Designing a minibinder for the histidine utilization repressor

The target is the histidine utilization repressor of Alphaproteobacteria: MAPSTPAPTAQDDPPLYQQVKDYIVSRILAGDWPEGGRVPSENELTREQGVSRMTVNRALRELTGEGWLDRVQGAGTFVAQTKPQSEILSIHNIADEIRARGHDHSAEICLLRREKARAFEAKLLGLKRGDTLFHSIIVHRENGQPIQLEDRYVSPAAAPAYMDQDFTRITPNHYLMQAAPLSEAEHMVMAVLPSDEERRLLEIDAGTPCLLLRRHTWSGKRPVTWARLLHPGDRYRLGGRFSAEDRDRD

The starting binder is a three-helix protein of 64 residues: SRRELIYRIADMVAEVGKELRRQGYPLMEVYKVARRMFGEARELGVEKEVVREAAYVFLKRMRQ

The predicted pose of the binder on its target:
């Protein structure tokens, strides 16, 4: 699929001031201009973008009002400082996230058992249908309040002692990182409405949207685990950071 | 290809962004999440120019 400007119908060319805003925001989002860093002057932007000074001025005013920029009289325009946020792509376990906020983590083990892999789980974990896999369901609590429902399938070959762990004392993620060092992870984040059982376990109302993180990890070329991590949207902030070994990244 | 990588990154970030918007998060909070995701791509070694272009495509996607 060619990315450039495929022609959706009447919406290809936003007003010039919006184009300048998009240019600035894209540079900020990409990290070209760090928080607290200087943004090019009105004059520089006018020349660089080939638009009127009024157009640039409007873009800068709007971005300042939206919280992207701070104008400092006599010194210029800077990227606004924001408070730190949790990273959405983090491989960190939920207990570490909670403790980093200065809060208490606890875990309730709802299920921990051996099961026969169905076709779907077998494909994800590199098993054959009917092979044994490990399945856990855990509710993680922050200061006593449910914040994540973890539904996880684990490859026995990758983590043979999984069933022997006390997950009230160590999280599955922490144990798995030790047992099967991470080389690759895939995940998807999506908004969902919880099932009746998920609502009961997370102690939330029927209309509470949740953030679902689906995570699939490998150690080398070996699949390790597949998990659904469900978070009440009113209690969880997204954050993430990836680290990957540089072996077969192509 | 370089183009394929640009769109893959942009689409991933936009998927997250649109889901957050459906949940009612303010747009500025969505952009904060997007910034972190682009930062992670750079830390994983994605070229600066690719991330820049992906961020631009992401903004276009969010208006659709």

At the outset, binder helices 2 and 3 lie against the target helix bearing Asp22, Ser26, Arg27 and Leu29. Binder Phe38, Phe58 and Leu59 gather around target Leu29, while binder Arg35, Arg42 and Arg63 form salt bridges with target Glu35, Asp32 and Asp22, respectively. Nearby, binder Met28 and Tyr31 rest on target Trp68.

All structures and binding changes here are computed, not measured. Each candidate makes replacements in the template, the best binder so far, and is compared with it.

1. Is the candidate with p.Glu40Tyr and p.Glu43Lys better, worse or tied? Prediction: tied, so the template stays. Neither helix 2 position holds a lasting target contact before or after, which may explain why the new chemistry matters little, although the pose shifts.

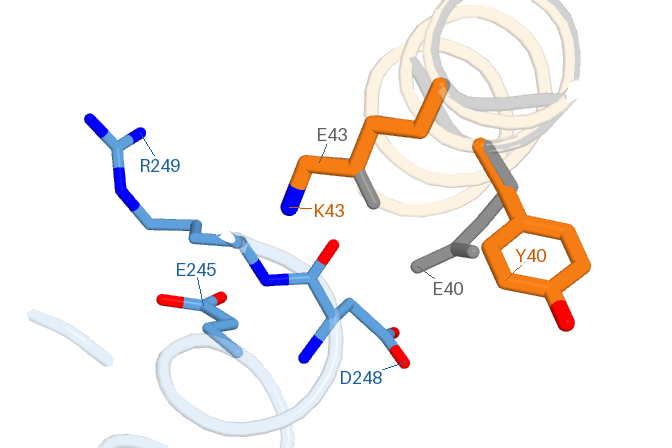
Replacements p.Glu40Tyr and p.Glu43Lys with target Glu245, Asp248 and Arg249, the old binder overlaid on the new pose, with old side chains gray, new ones orange and target residues blue. Each close-up shows one of several predicted models, with close polar atoms joined by dashes; a bond that most other predictions lack is treated as absent in the text.

2. Is the binder improved by p.Glu19Leu, p.Arg35Tyr and p.Phe38Glu? Prediction: it appears not; binding worsens greatly. The candidate cannot be placed reliably on the target. In the template, binder Arg35 pairs with target Glu35 and joins binder Phe38 against target Leu29. Removing that bridge and putting a charge beside leucine are plausible causes, though neither is isolated.

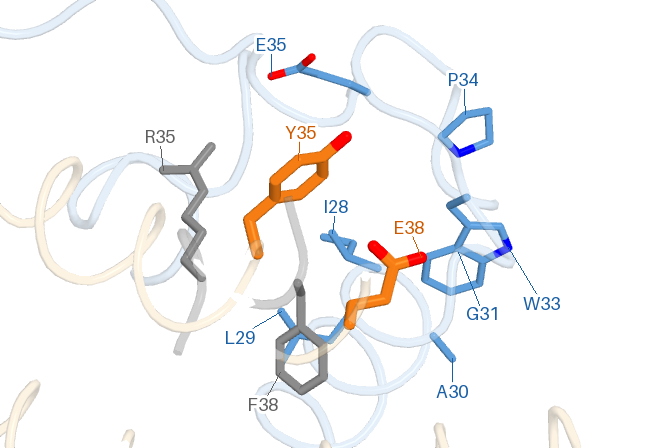
Replacements p.Arg35Tyr and p.Phe38Glu with target Ile28, Leu29, Ala30 and Glu35.

3. With p.Glu15Gln and p.Glu19Asp, is binding worse than the template's? Prediction: no, they are comparable, and the template stays. On helix 1, position 15 remains unengaged, and Asp19 only begins to graze target Tyr236 and Leu238. The shifted pose also brings binder Met12 onto target Pro209, without evident benefit.

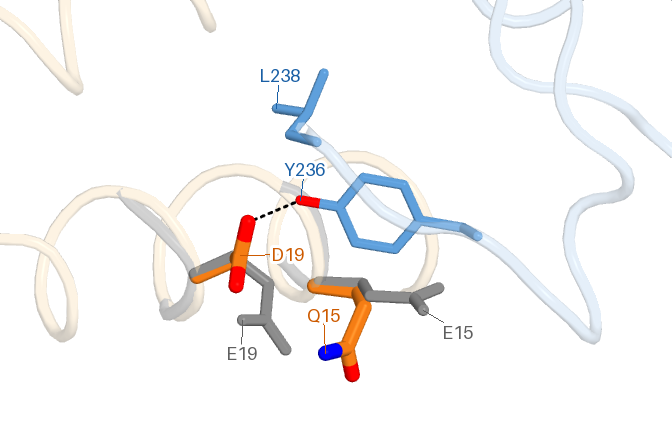
Replacements p.Glu19Asp and p.Glu15Gln with target Tyr236 and Leu238, the old binder overlaid on the new pose.

4. Do p.Lys32Gln and p.Lys60Gln disrupt association with the target? Prediction: no, they promote it, and both enter the template. As the pose shifts, binder position 32 moves from target Thr82 to Ser86, and binder Met37 meets target Val189. On helix 3, Gln60 hydrogen-bonds to target Asp22, where lysine had no stable partner. Either replacement could be responsible.

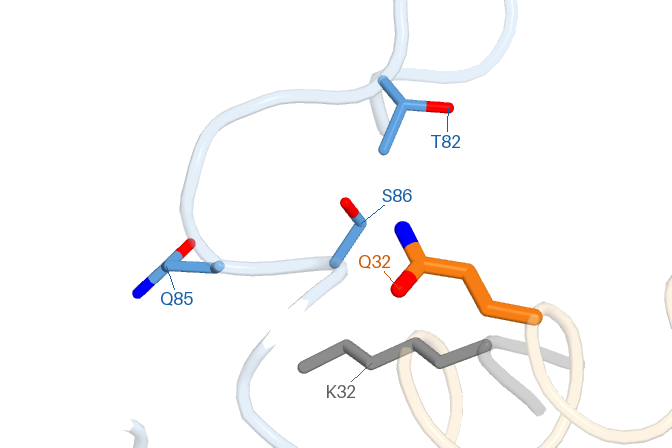
Replacement p.Lys32Gln with target Thr82, Gln85 and Ser86.

5. Would we anticipate weaker binding from p.Arg3Tyr and p.Tyr31Val? Prediction: yes, weaker binding is anticipated. Binder position 3 stays out of contact. In a shifted pose, binder Val31 still meets target Trp68, but probably covers that broad ring less well than tyrosine does.

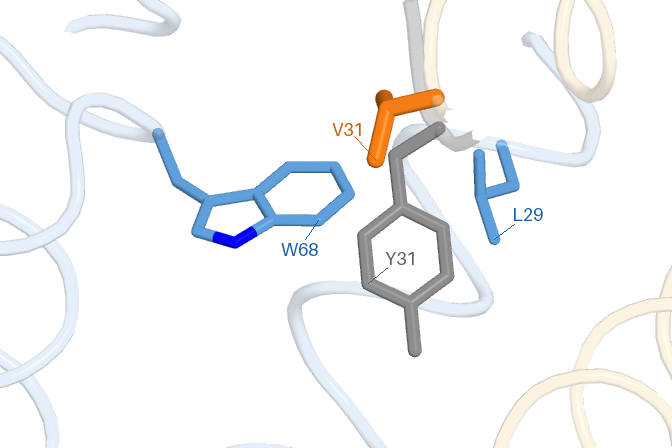
Replacement p.Tyr31Val with target Leu29 and Trp68.

6. How should we tag p.Gln23Ser with p.Glu29Gln: better, worse or tied? Prediction: better, and both are carried forward. The pose shifts, and Ser23 on helix 1 newly brushes target Phe242. Binder position 29 stays lightly against target Gln85 while exchanging target Ile88 for Glu87. Shedding a negative charge near that glutamate may help, but such faint contacts explain little.

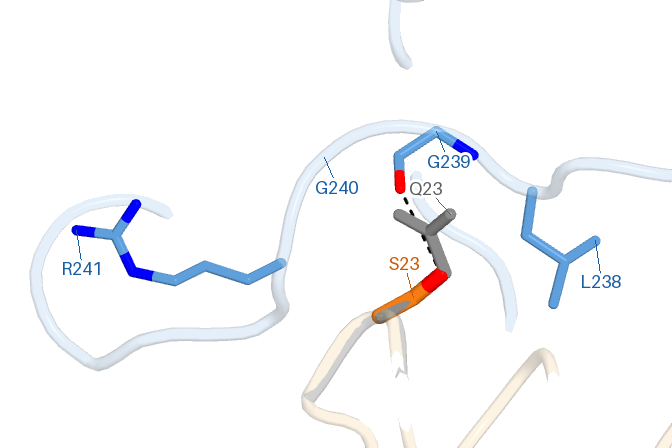
Replacement p.Gln23Ser with target Leu238 through Arg241, the old binder overlaid on the new pose.

7. Do p.Tyr25Arg and p.Ala34Glu improve the binder? Prediction: apparently not; binding is much worse. Tyr25, in the binder's first loop, lies along target Ile88, Leu89 and Ser90 and hydrogen-bonds to their backbone. Arginine keeps none of this, binder position 34 loses its light touch on target Leu29, and the binder adopts a different pose. Losing the ring is one likely cost.

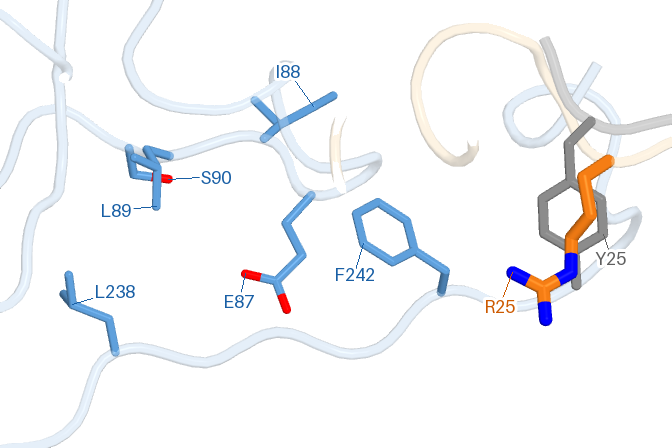
Replacement p.Tyr25Arg with target Glu87 through Ser90, Leu238 and Phe242.

8. Does the candidate with p.Tyr25Phe and p.Gln32His bind worse than the template? Prediction: no, they are comparable, and neither replacement is kept. Binder Phe25 gives up tyrosine's hydrogen bonds but, in a shifted pose, nestles against target Leu89, Val189 and Leu238. Binder His32 rests on target Thr82, as Gln32 now does. Nonpolar packing by the ring may offset the lost bonds.

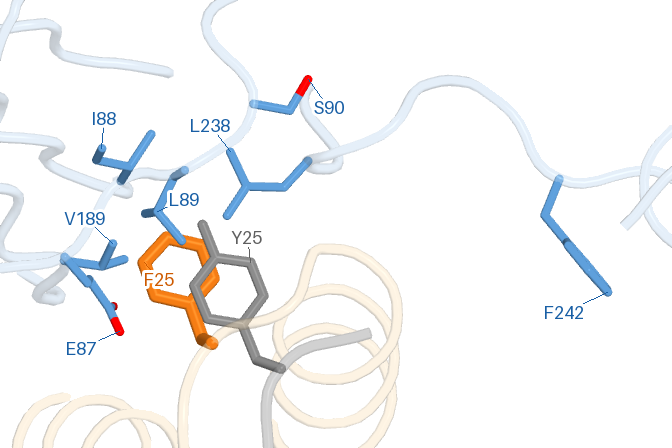
Replacement p.Tyr25Phe with target Glu87 through Ser90, Val189 and Leu238.

9. Is association disrupted by p.Glu40Arg, p.Ala41Ile and p.Leu44Gln? Prediction: no, it is strongly promoted, and all three join the template. Binder Arg40 keeps target Met190 and adds Val192, despite the like charge of target Arg228 nearby. Binder Ile41 covers target Ala191, Val192 and Leu193, which alanine did not reach. Binder Gln44 trades a glancing contact for packing on target Val192 and a hydrogen bond to the Leu193 backbone. Helix 1 also gains contacts with target Pro209 and Cys210. Together, the replacements seem to fasten helix 2 along a largely nonpolar strand.

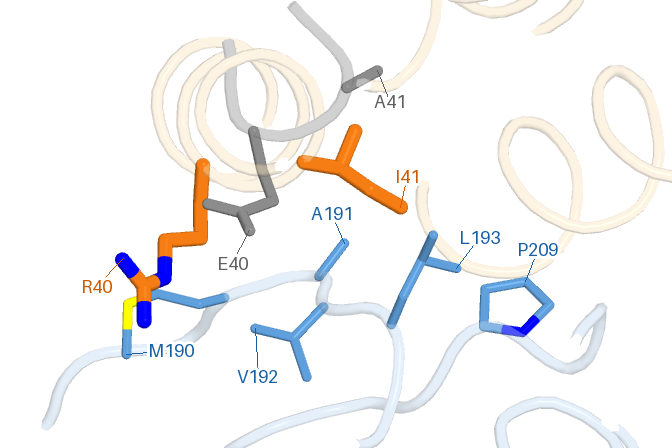
Replacements p.Glu40Arg and p.Ala41Ile with target Met190 through Leu193 and Pro209.

10. Should we expect poorer binding with p.Met12Leu and p.Arg52Glu? Prediction: no, we expect better binding, and both are adopted. Binder Leu12 retains target Pro209, Cys210 and Leu211 while releasing Ala191 and Gly233. On helix 3, Glu52 turns repulsion from target Arg27 into a salt bridge, but does the reverse with target Asp32. The Arg27 pairing may matter more, or leucine may simply fit better.

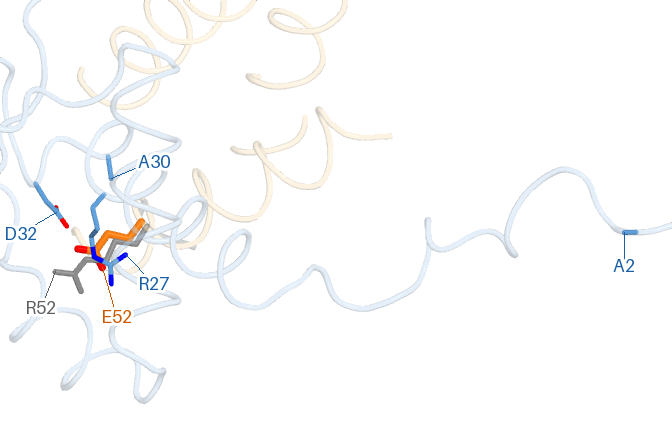
Replacement p.Arg52Glu with target Arg27, Ala30 and Asp32.

11. Better, worse or tied: where do p.Gln32Thr and p.Arg36Glu fall? Prediction: worse. Binder Arg36 bridges to target Glu87, leans on Met188 and hydrogen-bonds to the Val189 backbone; glutamate offers only a hydrogen bond to target Gln85. The shorter binder Thr32 merely skims target Thr82 and Lys83. Reversing the charge that faces Glu87 probably contributes.

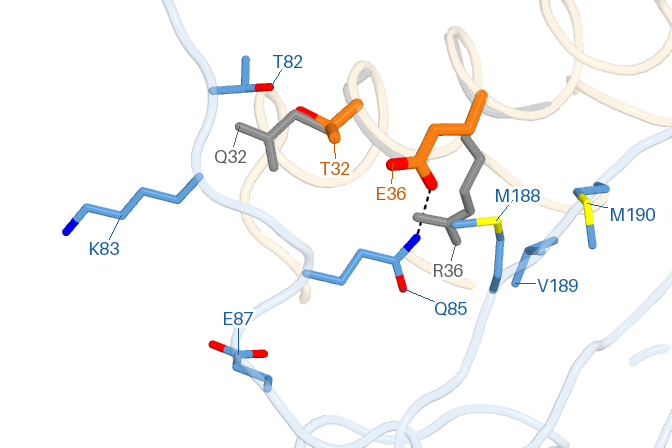
Replacements p.Arg36Glu and p.Gln32Thr with target Thr82, Gln85, Glu87, Met188 and Val189.

12. Does the binder gain from p.Glu52Asp and p.Ala55Tyr? Prediction: it appears not; binding worsens sharply. Binder position 52 loses its bridge to target Arg27, and position 55 leaves target Ser26 and Leu29; both now meet the target's N-terminus. Binder Arg35 loses its salt bridge too. Tyrosine may be too bulky for alanine's place, forcing the shift in pose, though aspartate's shorter reach could also count.

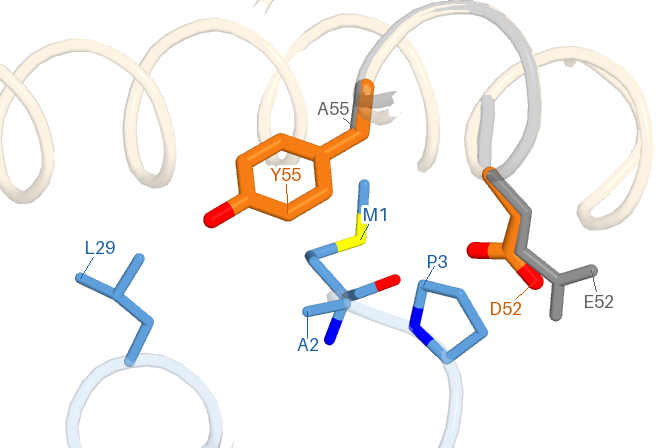
Replacements p.Glu52Asp and p.Ala55Tyr with target Met1, Ala2, Pro3 and Leu29, the old binder overlaid on the new pose.

13. Is the candidate with p.Val16Leu and p.Arg42Tyr a poorer binder than the template? Prediction: yes, poorer. Binder Leu16 keeps target Phe242 and adds Val189. Binder Tyr42, however, forfeits arginine's salt bridge to target Asp32 and hydrogen bond to the Ala30 backbone. That polar loss plausibly outweighs any added packing.

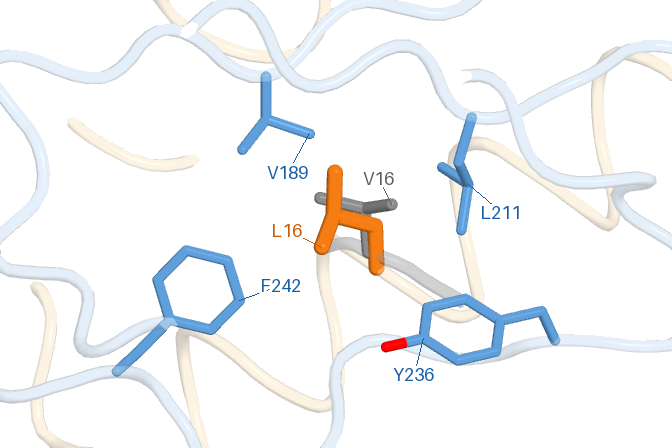
Replacement p.Val16Leu with target Val189, Leu211, Tyr236 and Phe242.

14. Do p.Tyr25Lys and p.Ala34Pro disrupt association? Prediction: yes, association is disrupted. Binder Tyr25 now sits against target Glu87, Ser243 and Ala244, hydrogen-bonding to the backbone of Ile88 and Ser243; lysine only grazes target Gln85 and Ser86. Binder Pro34 loses a faint contact with target Leu29 and may strain helix 2, so either change could hurt.

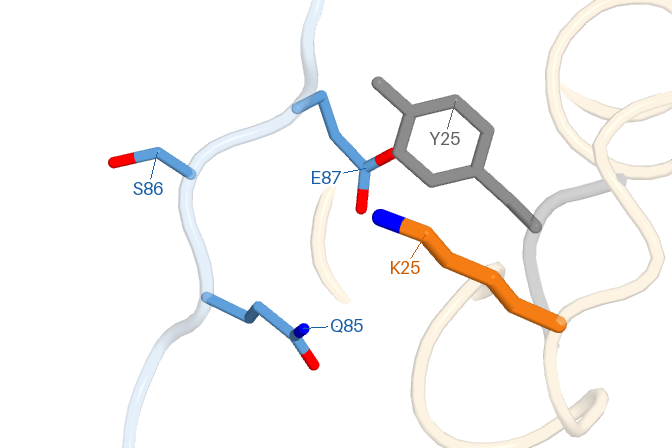
Replacement p.Tyr25Lys with target Gln85, Ser86 and Glu87, the old binder overlaid on the new pose.

15. Would we anticipate weaker binding with p.Leu20Glu, p.Arg42Glu and p.Glu52Arg? Prediction: yes, far weaker. Binder position 20 leaves target Phe242 for Leu89, bringing its new negative charge near target Glu87. Binder Glu42 loses the bridge to target Asp32. Binder Arg52 pairs with that aspartate but again confronts target Arg27. These charge mismatches probably add up.

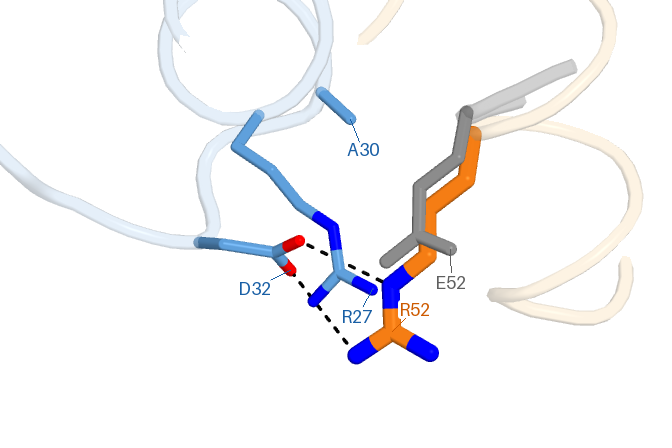
Replacement p.Glu52Arg with target Arg27, Ala30 and Asp32.

The best design is candidate 10, predicted to bind far better than the start: SRRELIYRIADLVAEVGKELRRSGYPLMQVYQVARRMFGRIREQGVEKEVVEEAAYVFLQRMRQ

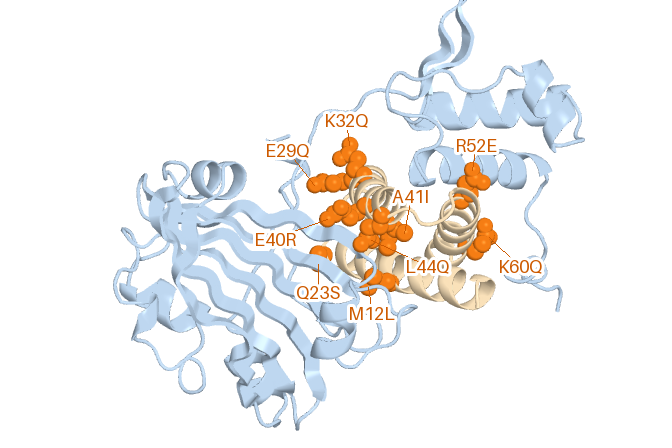
The final complex, with the target pale blue, the binder pale orange and side chains that differ from the start as orange spheres.

What, then, does this target want from a binder? Since replacements come in groups, each position's role is an inference. The predictions favor nonpolar cover for target Leu29 from binder Phe38, Phe58 and Leu59, with a small residue at binder position 55. They favor aromatic rings at binder positions 25 and 31, and nonpolar side chains at 12, 16 and 20, facing target Pro209, Leu211 and Phe242. The largest predicted gain comes with binder Arg40, Ile41 and Gln44 together, supplying packing and a backbone hydrogen bond along target Met190 to Leu193.

Around these patches, the predictions favor arginines at binder positions 35, 36 and 42, opposite target Glu35, Glu87 and Asp32, and glutamate at binder position 52, opposite target Arg27. They disfavor candidates that break those pairs, put charges at binder positions 20, 25 or 38, add bulk at 55, or place glutamate or proline at 34.